Biochemist: What surface of the target does this nanobody cover?

Structural biologist: A patch of loops, short strands and a little helix on a DUF3558 domain-containing protein from the Terrabacteria group. The structures are models, and every effect on binding is an estimate that no experiment has checked.

Biochemist: Here are the sequences, numbered sequentially along each chain rather than by an antibody scheme.

Target: MPSSQPRTSRWAIVVLTALAVTSCHVPNTAAPAPSTAPGDLPVGTSSAAMPKPDTCKLGTRDGQPLPDPHCTPGAVNPAVRQDTIKDTICKTGWTKTVRPPTSKTNTMKAASARSYDLAPGDKGEYDHLVSLELGGAPDDPRNLWVEPGTIPNPKDAVENKLHAAVCSGLIQLAPAQKAIAGNWVTAFDTVGLRVAGGKVCLRDKPTSCVNGHRGDEDGN

Starting nanobody: QVQLVESGGGLVQAGGSLRLSCAASRSSVRIHKMGWYRQAPGKQRELVADIDRRGSTNYADSVKGRFTIARDNAKNTAYLQMNSLKPEDTAVYYCNALTLSGASGVLWGQGTQVTVSS

In silico complex, binder last:
């Protein structure tokens, strides 16, 4: 039912020019988070405490869910460093060797749902904020949250493209980890990447590109 | 399938008021957060206001003090009271919701036009 005036723009076509003007000003220099810390995310540990019930608030960016940084700041796997990426995240099959068993994560998921004021029957995914393929801590509650599920999940595409950029050398591991943990929705902007034609490219060197990997040509 | 339906847009003179409504098509679906975004011609879509299930609200600086968001959890409906409207508030207003029920956790309405004439 259209609310009177033709608001549904079947003009989705025009969407292709949506960013028509990049009239966005870089000066979204909203003060960078006060980052006097060494700039590293917490190192993951399997003994970190779960957040208490009802103490976490889902945020949003552009209508997409964000975790509460007090509960889910992200955490990293100490085995994954810039000098080990070829033997870890950039090696086929490696993430399967560190993925925690479902029996452990189901218990954590229930506690996380209660922390974020979610009902027991809600179907959010229990998801790594810093993904395993970006060297995220596998079973630290500070790196896991109950994300509202979408199909397709746009965070997956961000993770895959950041992974490709890290493993090809376009960007460094630590900036990618910080960017996705801080705000996965804006992570490409934060690390200076853009997606074009299924490739991920440096924004300031548009000819420096890599394939986003499998499925890039799907248009999703 | 859950849909969001906005209503209440229209044409109003500067200084006037409008009340937007956004209703989920099923009242039994739990919706964690509801809110409005707006997009003016040639601009990026921006948050206007949102409200979670516990009643905690956020507002864009440009609307603080003029707009009020509220929700009725029993009806799965959010309301945006827009007072002291300015021509700069002219935009398409989109309802947005986060839900953990159903296949899609992020919902958008089709949009409703608000036009503030000087």
């Amino acid at each position: 039912m259209p609310s009177s005036q033709p608001r549904t723009s079947r003009w989705a076509i025009v969407v292709l020019t949506a960013l028509a003007v990049t009239s966005c000003h870089v000066p979204n220099t909203a003060a960078p988070a006060p980052s006097t810390a060494p700039g590293d995310l917490p190192v993951g540990t399997s003994s970190a405490a779960m957040p208490k019930p009802d103490t976490c608030k889902l945020g949003t960016r552009d209508g997409q869910p964000l975790p509460d940084p007090h509960c889910t700041p992200g955490a990293v796997n100490p085995a994954v460093r810039q000098d080990t990426i070829k033997d870890t995240i950039c090696k086929t099959g490696w993430t399967k060797t560190v993925r925690p068993p479902t029996s452990k994560t189901n218990t954590m998921k229930a506690a996380s749902a209660r922390s974020y004021d979610l009902a027991p029957g809600d179907k959010g995914e229990y998801d790594h904020l810093v993904s395993l393929e970006l060297g995220g801590a596998p079973d630290d509650p500070r790196n896991l949250w109950v994300e509202p599920g979408t199909i397709p999940n746009p965070k997956d595409a961000v993770e895959n493209k950041l992974h490709a950029a890290v493993c090809s050398g376009l960007i460094q591991l630590a900036p990618a980890q910080k960017a996705i943990a801080g705000n996965w929705v804006t992570a490409f902007d934060t690390v200076g990447l853009r997606v074009a034609g299924g490739k991920v490219c440096l924004r300031d060197k548009p000819t420096s590109c890599v394939n986003g990997h499998r499925g890039d040509e799907d248009g999703n | 399938q859950v849909q969001l339906v906005e209503s209440g847009g229209g044409l109003v003179q500067a200084g006037g008021s409008l009340r937007l409504s956004c209703a989920a098509s099923r009242s039994s679906v739990r919706i964690h957060k509801m809110g409005w975004y707006r997009q003016a011609p040639g601009k990026q879509r921006e948050l206007v206001a949102d409200i979670d299930r516990r009643g905690s609200t956020n507002y864009a600086d440009s609307v603080k003090g003029r707009f009020t968001i509220a929700r009725d959890n029993a009806k799965n409906t959010a309301y945006l009271q827009m007072n002291s409207l300015k021509p700069e508030d002219t935009a398409v207003y989109y309802c947005n919701a986060l839900t953990l029920s159903g296949a899609s956790g992020v919902l958008w309405g089709q949009g409703t036009q608000v036009t503030v004439s000087s």

How does K33G+R54G affect recognition of the target?

Structural biologist: Predicted recognition suffers badly. The binder's Lys33, in CDR1, hydrogen-bonds to the backbone of target Leu58. Its Arg54, in CDR2, forms a salt bridge with target Asp117 and hydrogen-bonds to the Asp54 and Cys56 backbones. Glycines offer none of this, and no reliable pose emerges.

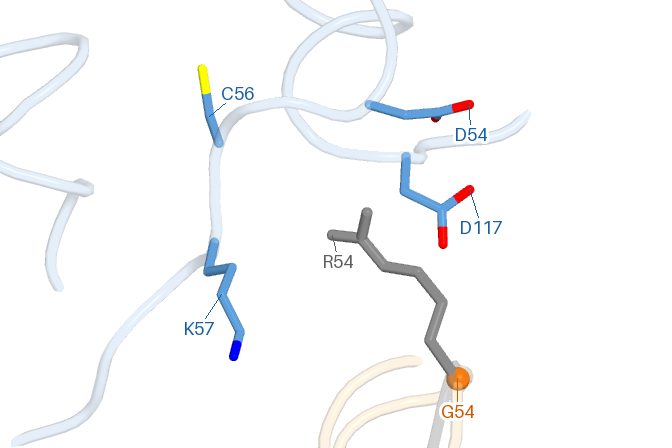
R54G near target Asp54, Cys56 and Asp117, with the variant laid onto the earlier pose, the old side chain gray, the new orange and target residues blue. Each close-up shows one of several predicted models, with close polar atoms joined by dashes; the text goes by what most predictions agree on, which may be fewer bonds.

Biochemist: Would K33R+D50T be expected to raise or lower binding relative to the start?

Structural biologist: Lower it sharply, the models suggest. Arginine keeps the charge at 33, while threonine replaces the CDR2 aspartate that hydrogen-bonds to target Thr60. Again the pose is too uncertain for contacts to explain the loss.

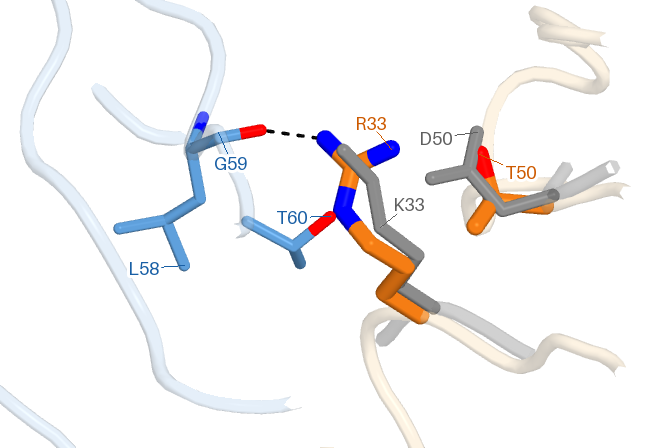
K33R+D50T beside target Leu58, Gly59 and Thr60.

Biochemist: After K33F+T99S, how well is it predicted to bind?

Structural biologist: Probably better, making this the incumbent, the best design so far and the base for further replacements. The pose shifts, and Phe33 trades lysine's hydrogen bond for contact with target Thr60, Gly63 and Pro65. In CDR3, Thr99 only grazes target Pro148, and serine makes no lasting contact. A nonpolar ring plausibly suits this uncharged stretch, though neither replacement is isolated.

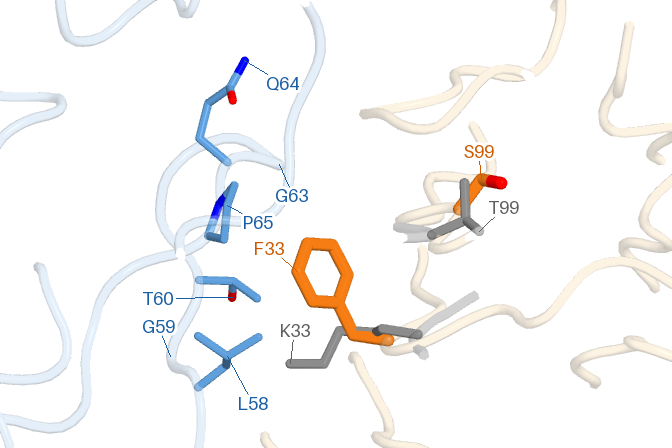
K33F+T99S with target Thr60, Gly63 and Pro65.

Biochemist: What does L98F+S101T do to recognition?

Structural biologist: It looks essentially the same in the models, so the incumbent stays. In CDR3, Phe98 rests on target Leu58 and Pro65, whereas leucine meets Pro148. Thr101 hydrogen-bonds to target Asp122, where serine merely brushes Lys123. The binder's Arg30 switches its salt bridge from Asp122 to Asp117, so these exchanges may cancel out.

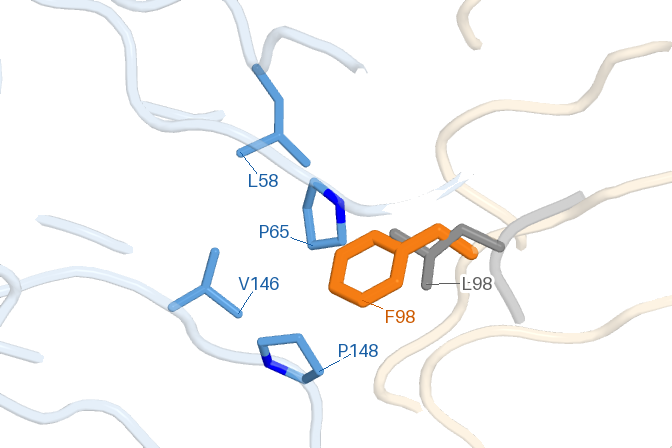
L98F among target Leu58, Pro65 and Pro148.

Biochemist: Which way would N96Q+G105N move predicted binding?

Structural biologist: Down, most likely. Both CDR3 positions go from faint contact to backbone hydrogen bonds, Gln96 with target Gly63 and Asn105 with target Gly149. However, the binder's Phe33 and Tyr37 lose their fit against Gly63, perhaps because the larger side chains crowd the interface.

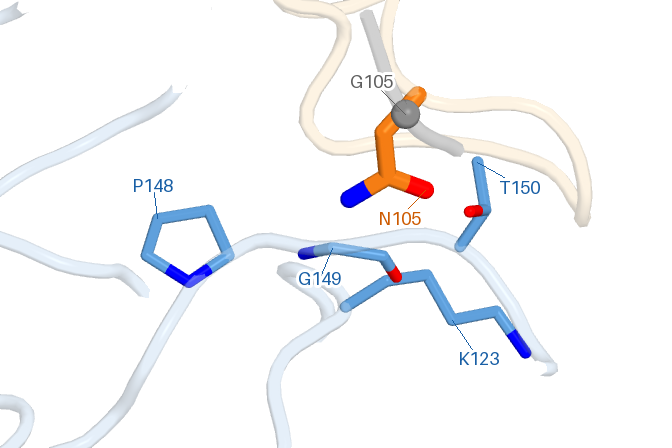
G105N near target Gly149 and Thr150.

Biochemist: And how well is the S56Q+L100Y variant expected to bind?

Structural biologist: Probably better, and it becomes the incumbent. Residue 56, in CDR2, hydrogen-bonds to target Lys57 either way. In CDR3, Tyr100 keeps leucine's contacts with target Leu118, Asp122, Pro148 and the Lys123 backbone. It also reaches Leu58, Val146 and Glu147, and hydrogen-bonds to the Val146 backbone. I infer that a ring with a polar tip fills this pocket better, although the replacements come as a pair.

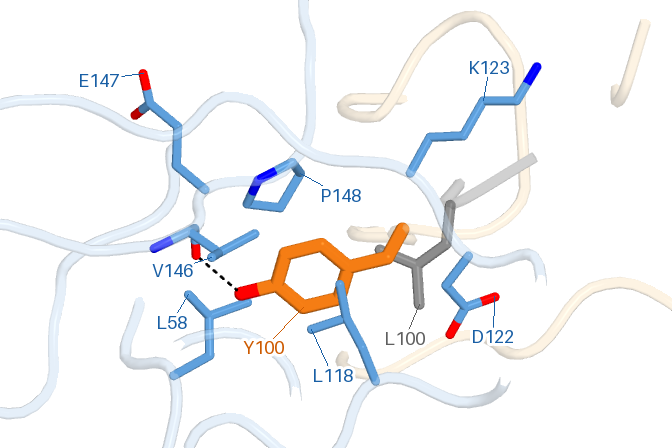
L100Y amid target Leu58, Leu118, Val146 and Pro148.

Biochemist: How does recognition respond to S99G+Y100W?

Structural biologist: It suffers greatly in the prediction. Position 99 stays peripheral. Trp100 touches the same target residues as tyrosine, plus Gly124, but loses the hydrogen bonds to the Lys123 and Val146 backbones. The binder's Asn96 also lets go of target Gly63. Extra bulk may fit poorly, or glycine may loosen the loop.

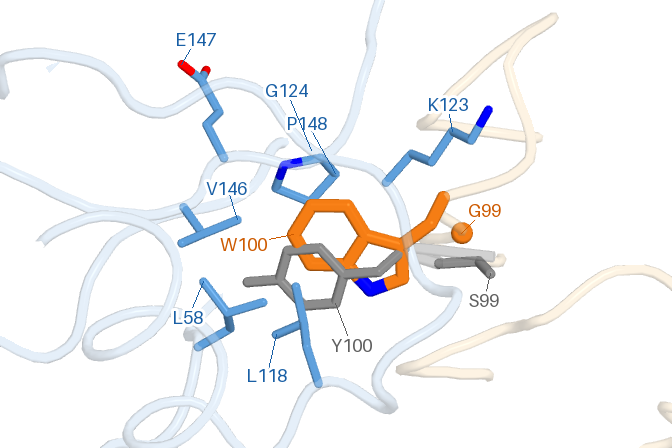
S99G+Y100W with target Lys123, Gly124 and Val146.

Biochemist: Is H32L+Y100L predicted to raise or lower binding?

Structural biologist: I would expect a steep drop. In CDR1, Leu32 touches target Leu118 but lacks histidine's hydrogen bond to the Asp117 backbone. Leu100 retains Leu118, Asp122 and Pro148, while giving up tyrosine's further reach and hydrogen bonds. Both positions lose polar anchors, so either could contribute.

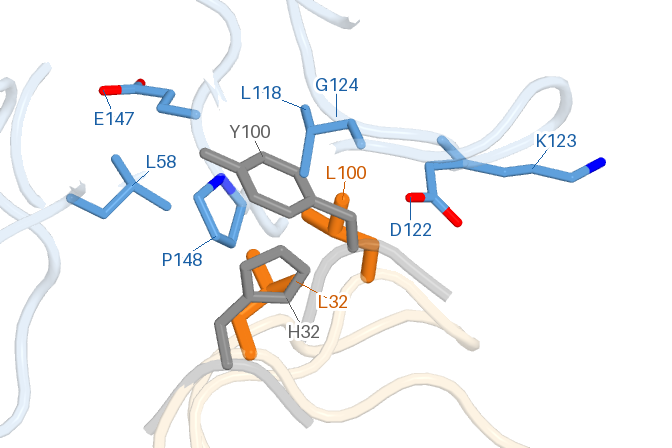
H32L+Y100L near target Leu118, Asp122 and Pro148.

Biochemist: Where does D52R+Y100S leave computed binding?

Structural biologist: Probably far weaker. The binder's Asp52, in CDR2, forms a salt bridge with target Lys57; arginine puts like charges together and hardly makes contact. Ser100 only skims target Lys123, vacating the pocket, and the pose shifts.

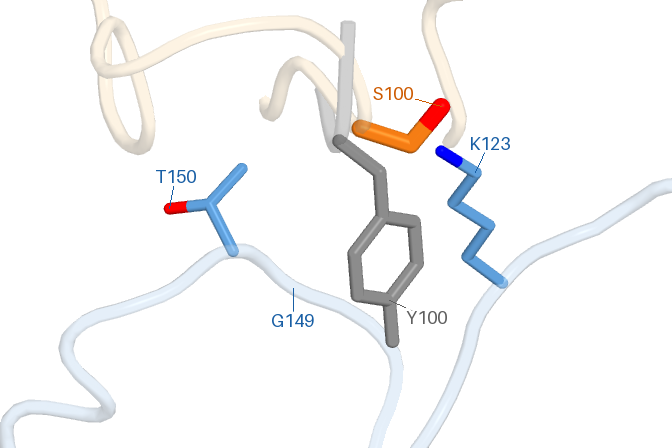
Y100S near target Lys123, with the old binder laid onto the new pose.

Biochemist: What is the effect of R54E+V106L on recognition?

Structural biologist: Predicted recognition suffers. Glu54 swaps arginine's salt bridge with target Asp117 for one with Lys57. In CDR3, Leu106 settles against target Thr150, which valine only brushes, while the binder's Asn96 fits less closely against Gly63. The new contacts apparently don't cover the losses.

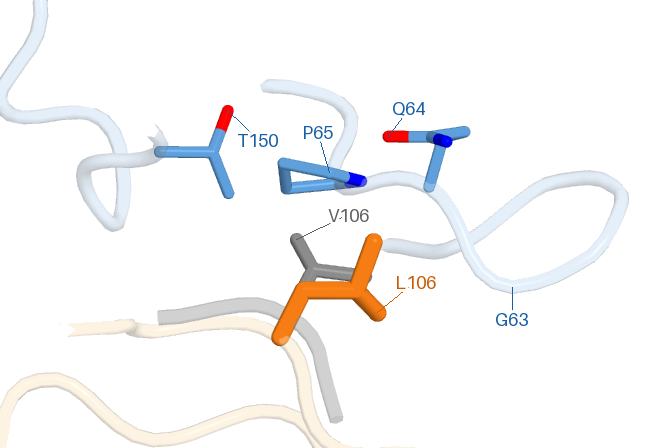
V106L near target Gln64, Pro65 and Thr150.

Biochemist: Against the incumbent, would D50Q+S99D be expected to raise or lower binding?

Structural biologist: Lower it, most likely. Gln50 hydrogen-bonds to target Thr60, which aspartate now scarcely reaches, and Asp99 loses serine's faint touch on Pro148. Meanwhile the binder's Ser101 and Gly105 lose hydrogen bonds to target Asp122 and Gly149, suggesting a disturbed CDR3.

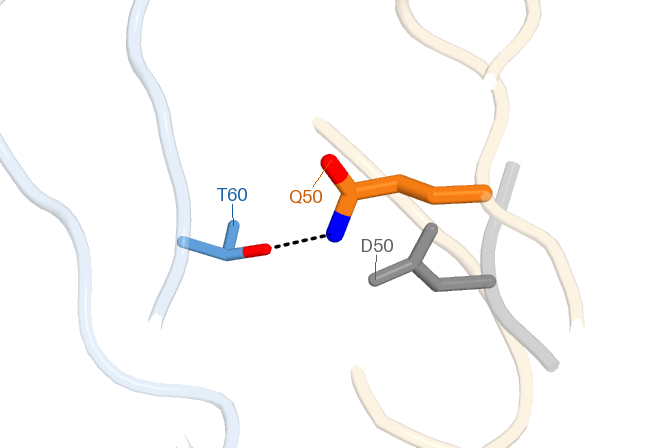
D50Q beside target Thr60.

Biochemist: After D52K+Y100R, how well is it predicted to bind?

Structural biologist: Probably much less well, with no trustworthy pose to inspect. Lysine removes the acidic partner of target Lys57, and arginine substitutes a flexible, charged chain for the ring in a partly hydrophobic pocket. Either might be responsible.

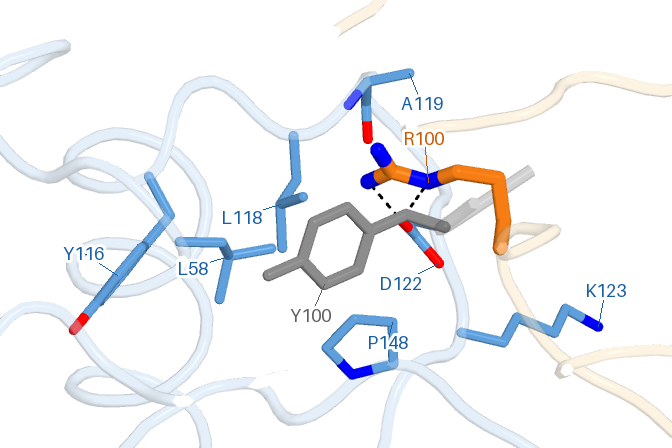
Y100R with target Leu58, Leu118, Asp122 and Pro148.

Biochemist: What does F33L alone do to recognition?

Structural biologist: It looks essentially unchanged in the models, so phenylalanine stays. The ring now spans target Leu58, Gly59 and Thr60; leucine keeps only Thr60, while the binder's His32 and framework Tyr37 gain hydrogen bonds. Aromaticity seems dispensable here.

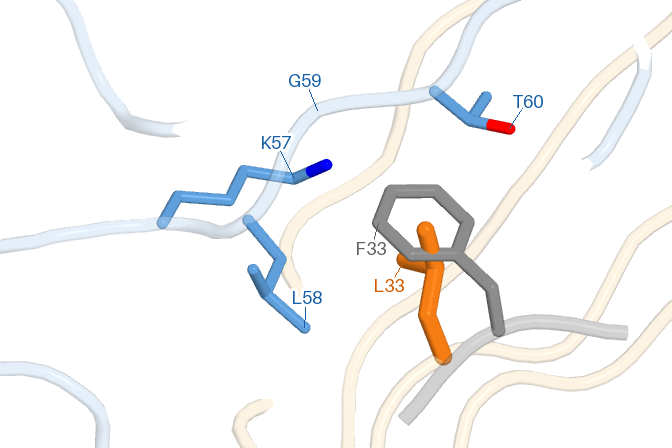
F33L near target Leu58, Gly59 and Thr60.

Biochemist: Is H32Y expected to raise or lower binding?

Structural biologist: Raise it, most likely, and it becomes the incumbent. Tyr32 keeps histidine's hydrogen bond to the target's Asp117 backbone and also lies against Leu58 and Asp117. That fuller fit appears to outweigh losses elsewhere, including the bond between binder Tyr100 and the target's Lys123 backbone.

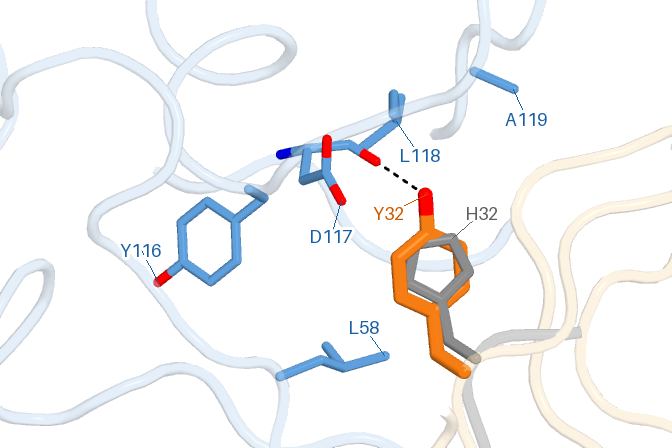
H32Y between target Leu58 and Asp117.

Biochemist: How well is it predicted to bind with V106A?

Structural biologist: Probably less well. In this incumbent, Val106 nestles against target Pro65 and Thr150, whereas alanine only grazes Gly63 and Gln64. A methyl group seems too small to cover that surface.

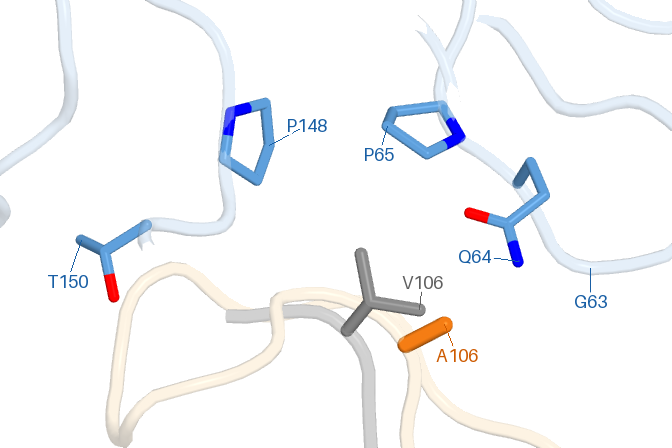
V106A near target Gly63, Gln64, Pro65 and Thr150.

Biochemist: And how does Y32T affect recognition?

Structural biologist: The prediction is that it suffers. Threonine hardly reaches target Leu58 and loses both the contact and the hydrogen bond with Asp117. It is polar, but presumably too short.

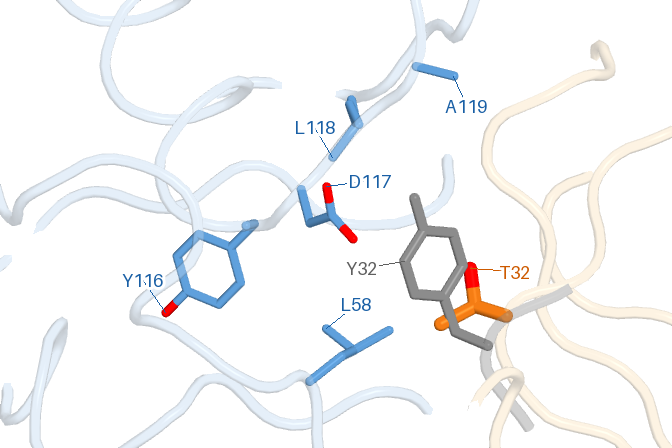
Y32T near target Leu58 and Asp117.

Biochemist: Which design comes out best overall?

Structural biologist: The one carrying H32Y+K33F+S56Q+T99S+L100Y. It is predicted to bind far better than the start, with a confidently modeled interface.

Final nanobody: QVQLVESGGGLVQAGGSLRLSCAASRSSVRIYFMGWYRQAPGKQRELVADIDRRGQTNYADSVKGRFTIARDNAKNTAYLQMNSLKPEDTAVYYCNALSYSGASGVLWGQGTQVTVSS

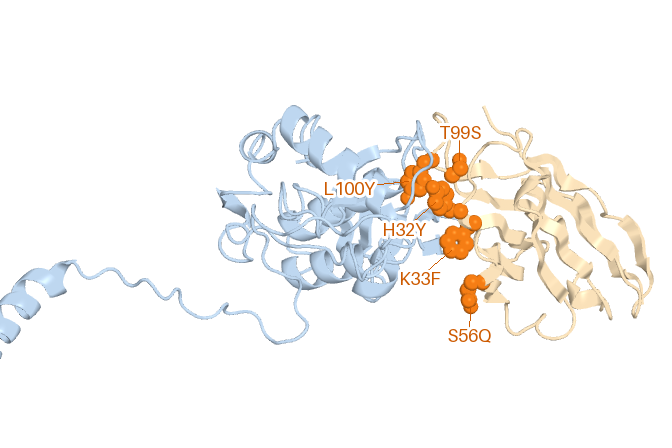
The final complex, with the target pale blue, the binder pale orange and side chains that differ from the start as orange spheres.

Biochemist: So what does this target want from a binder?

Structural biologist: The predictions favor tyrosines that combine close contact with backbone hydrogen bonding: at binder position 32, against target Leu58 and Asp117, and at 100, in the pocket around Leu118, Val146 and Pro148. They favor nonpolar side chains at 33 and 98, either phenylalanine or leucine, and valine at 106 over target Pro65 and Thr150.

Around these, the binder's Asp52 pairs with target Lys57 and its Arg30 with Asp117. Binder Tyr37 and Asn96 hold the Gly63 backbone, and Gly105 holds that of Gly149.

The models discourage shrinking residue 32 or 106. With less certainty, since the evidence comes from paired replacements, they also discourage a positive charge at 52, losing Arg54, enlarging 96 and 105 together, and exchanging Tyr100 for tryptophan, leucine, serine or arginine.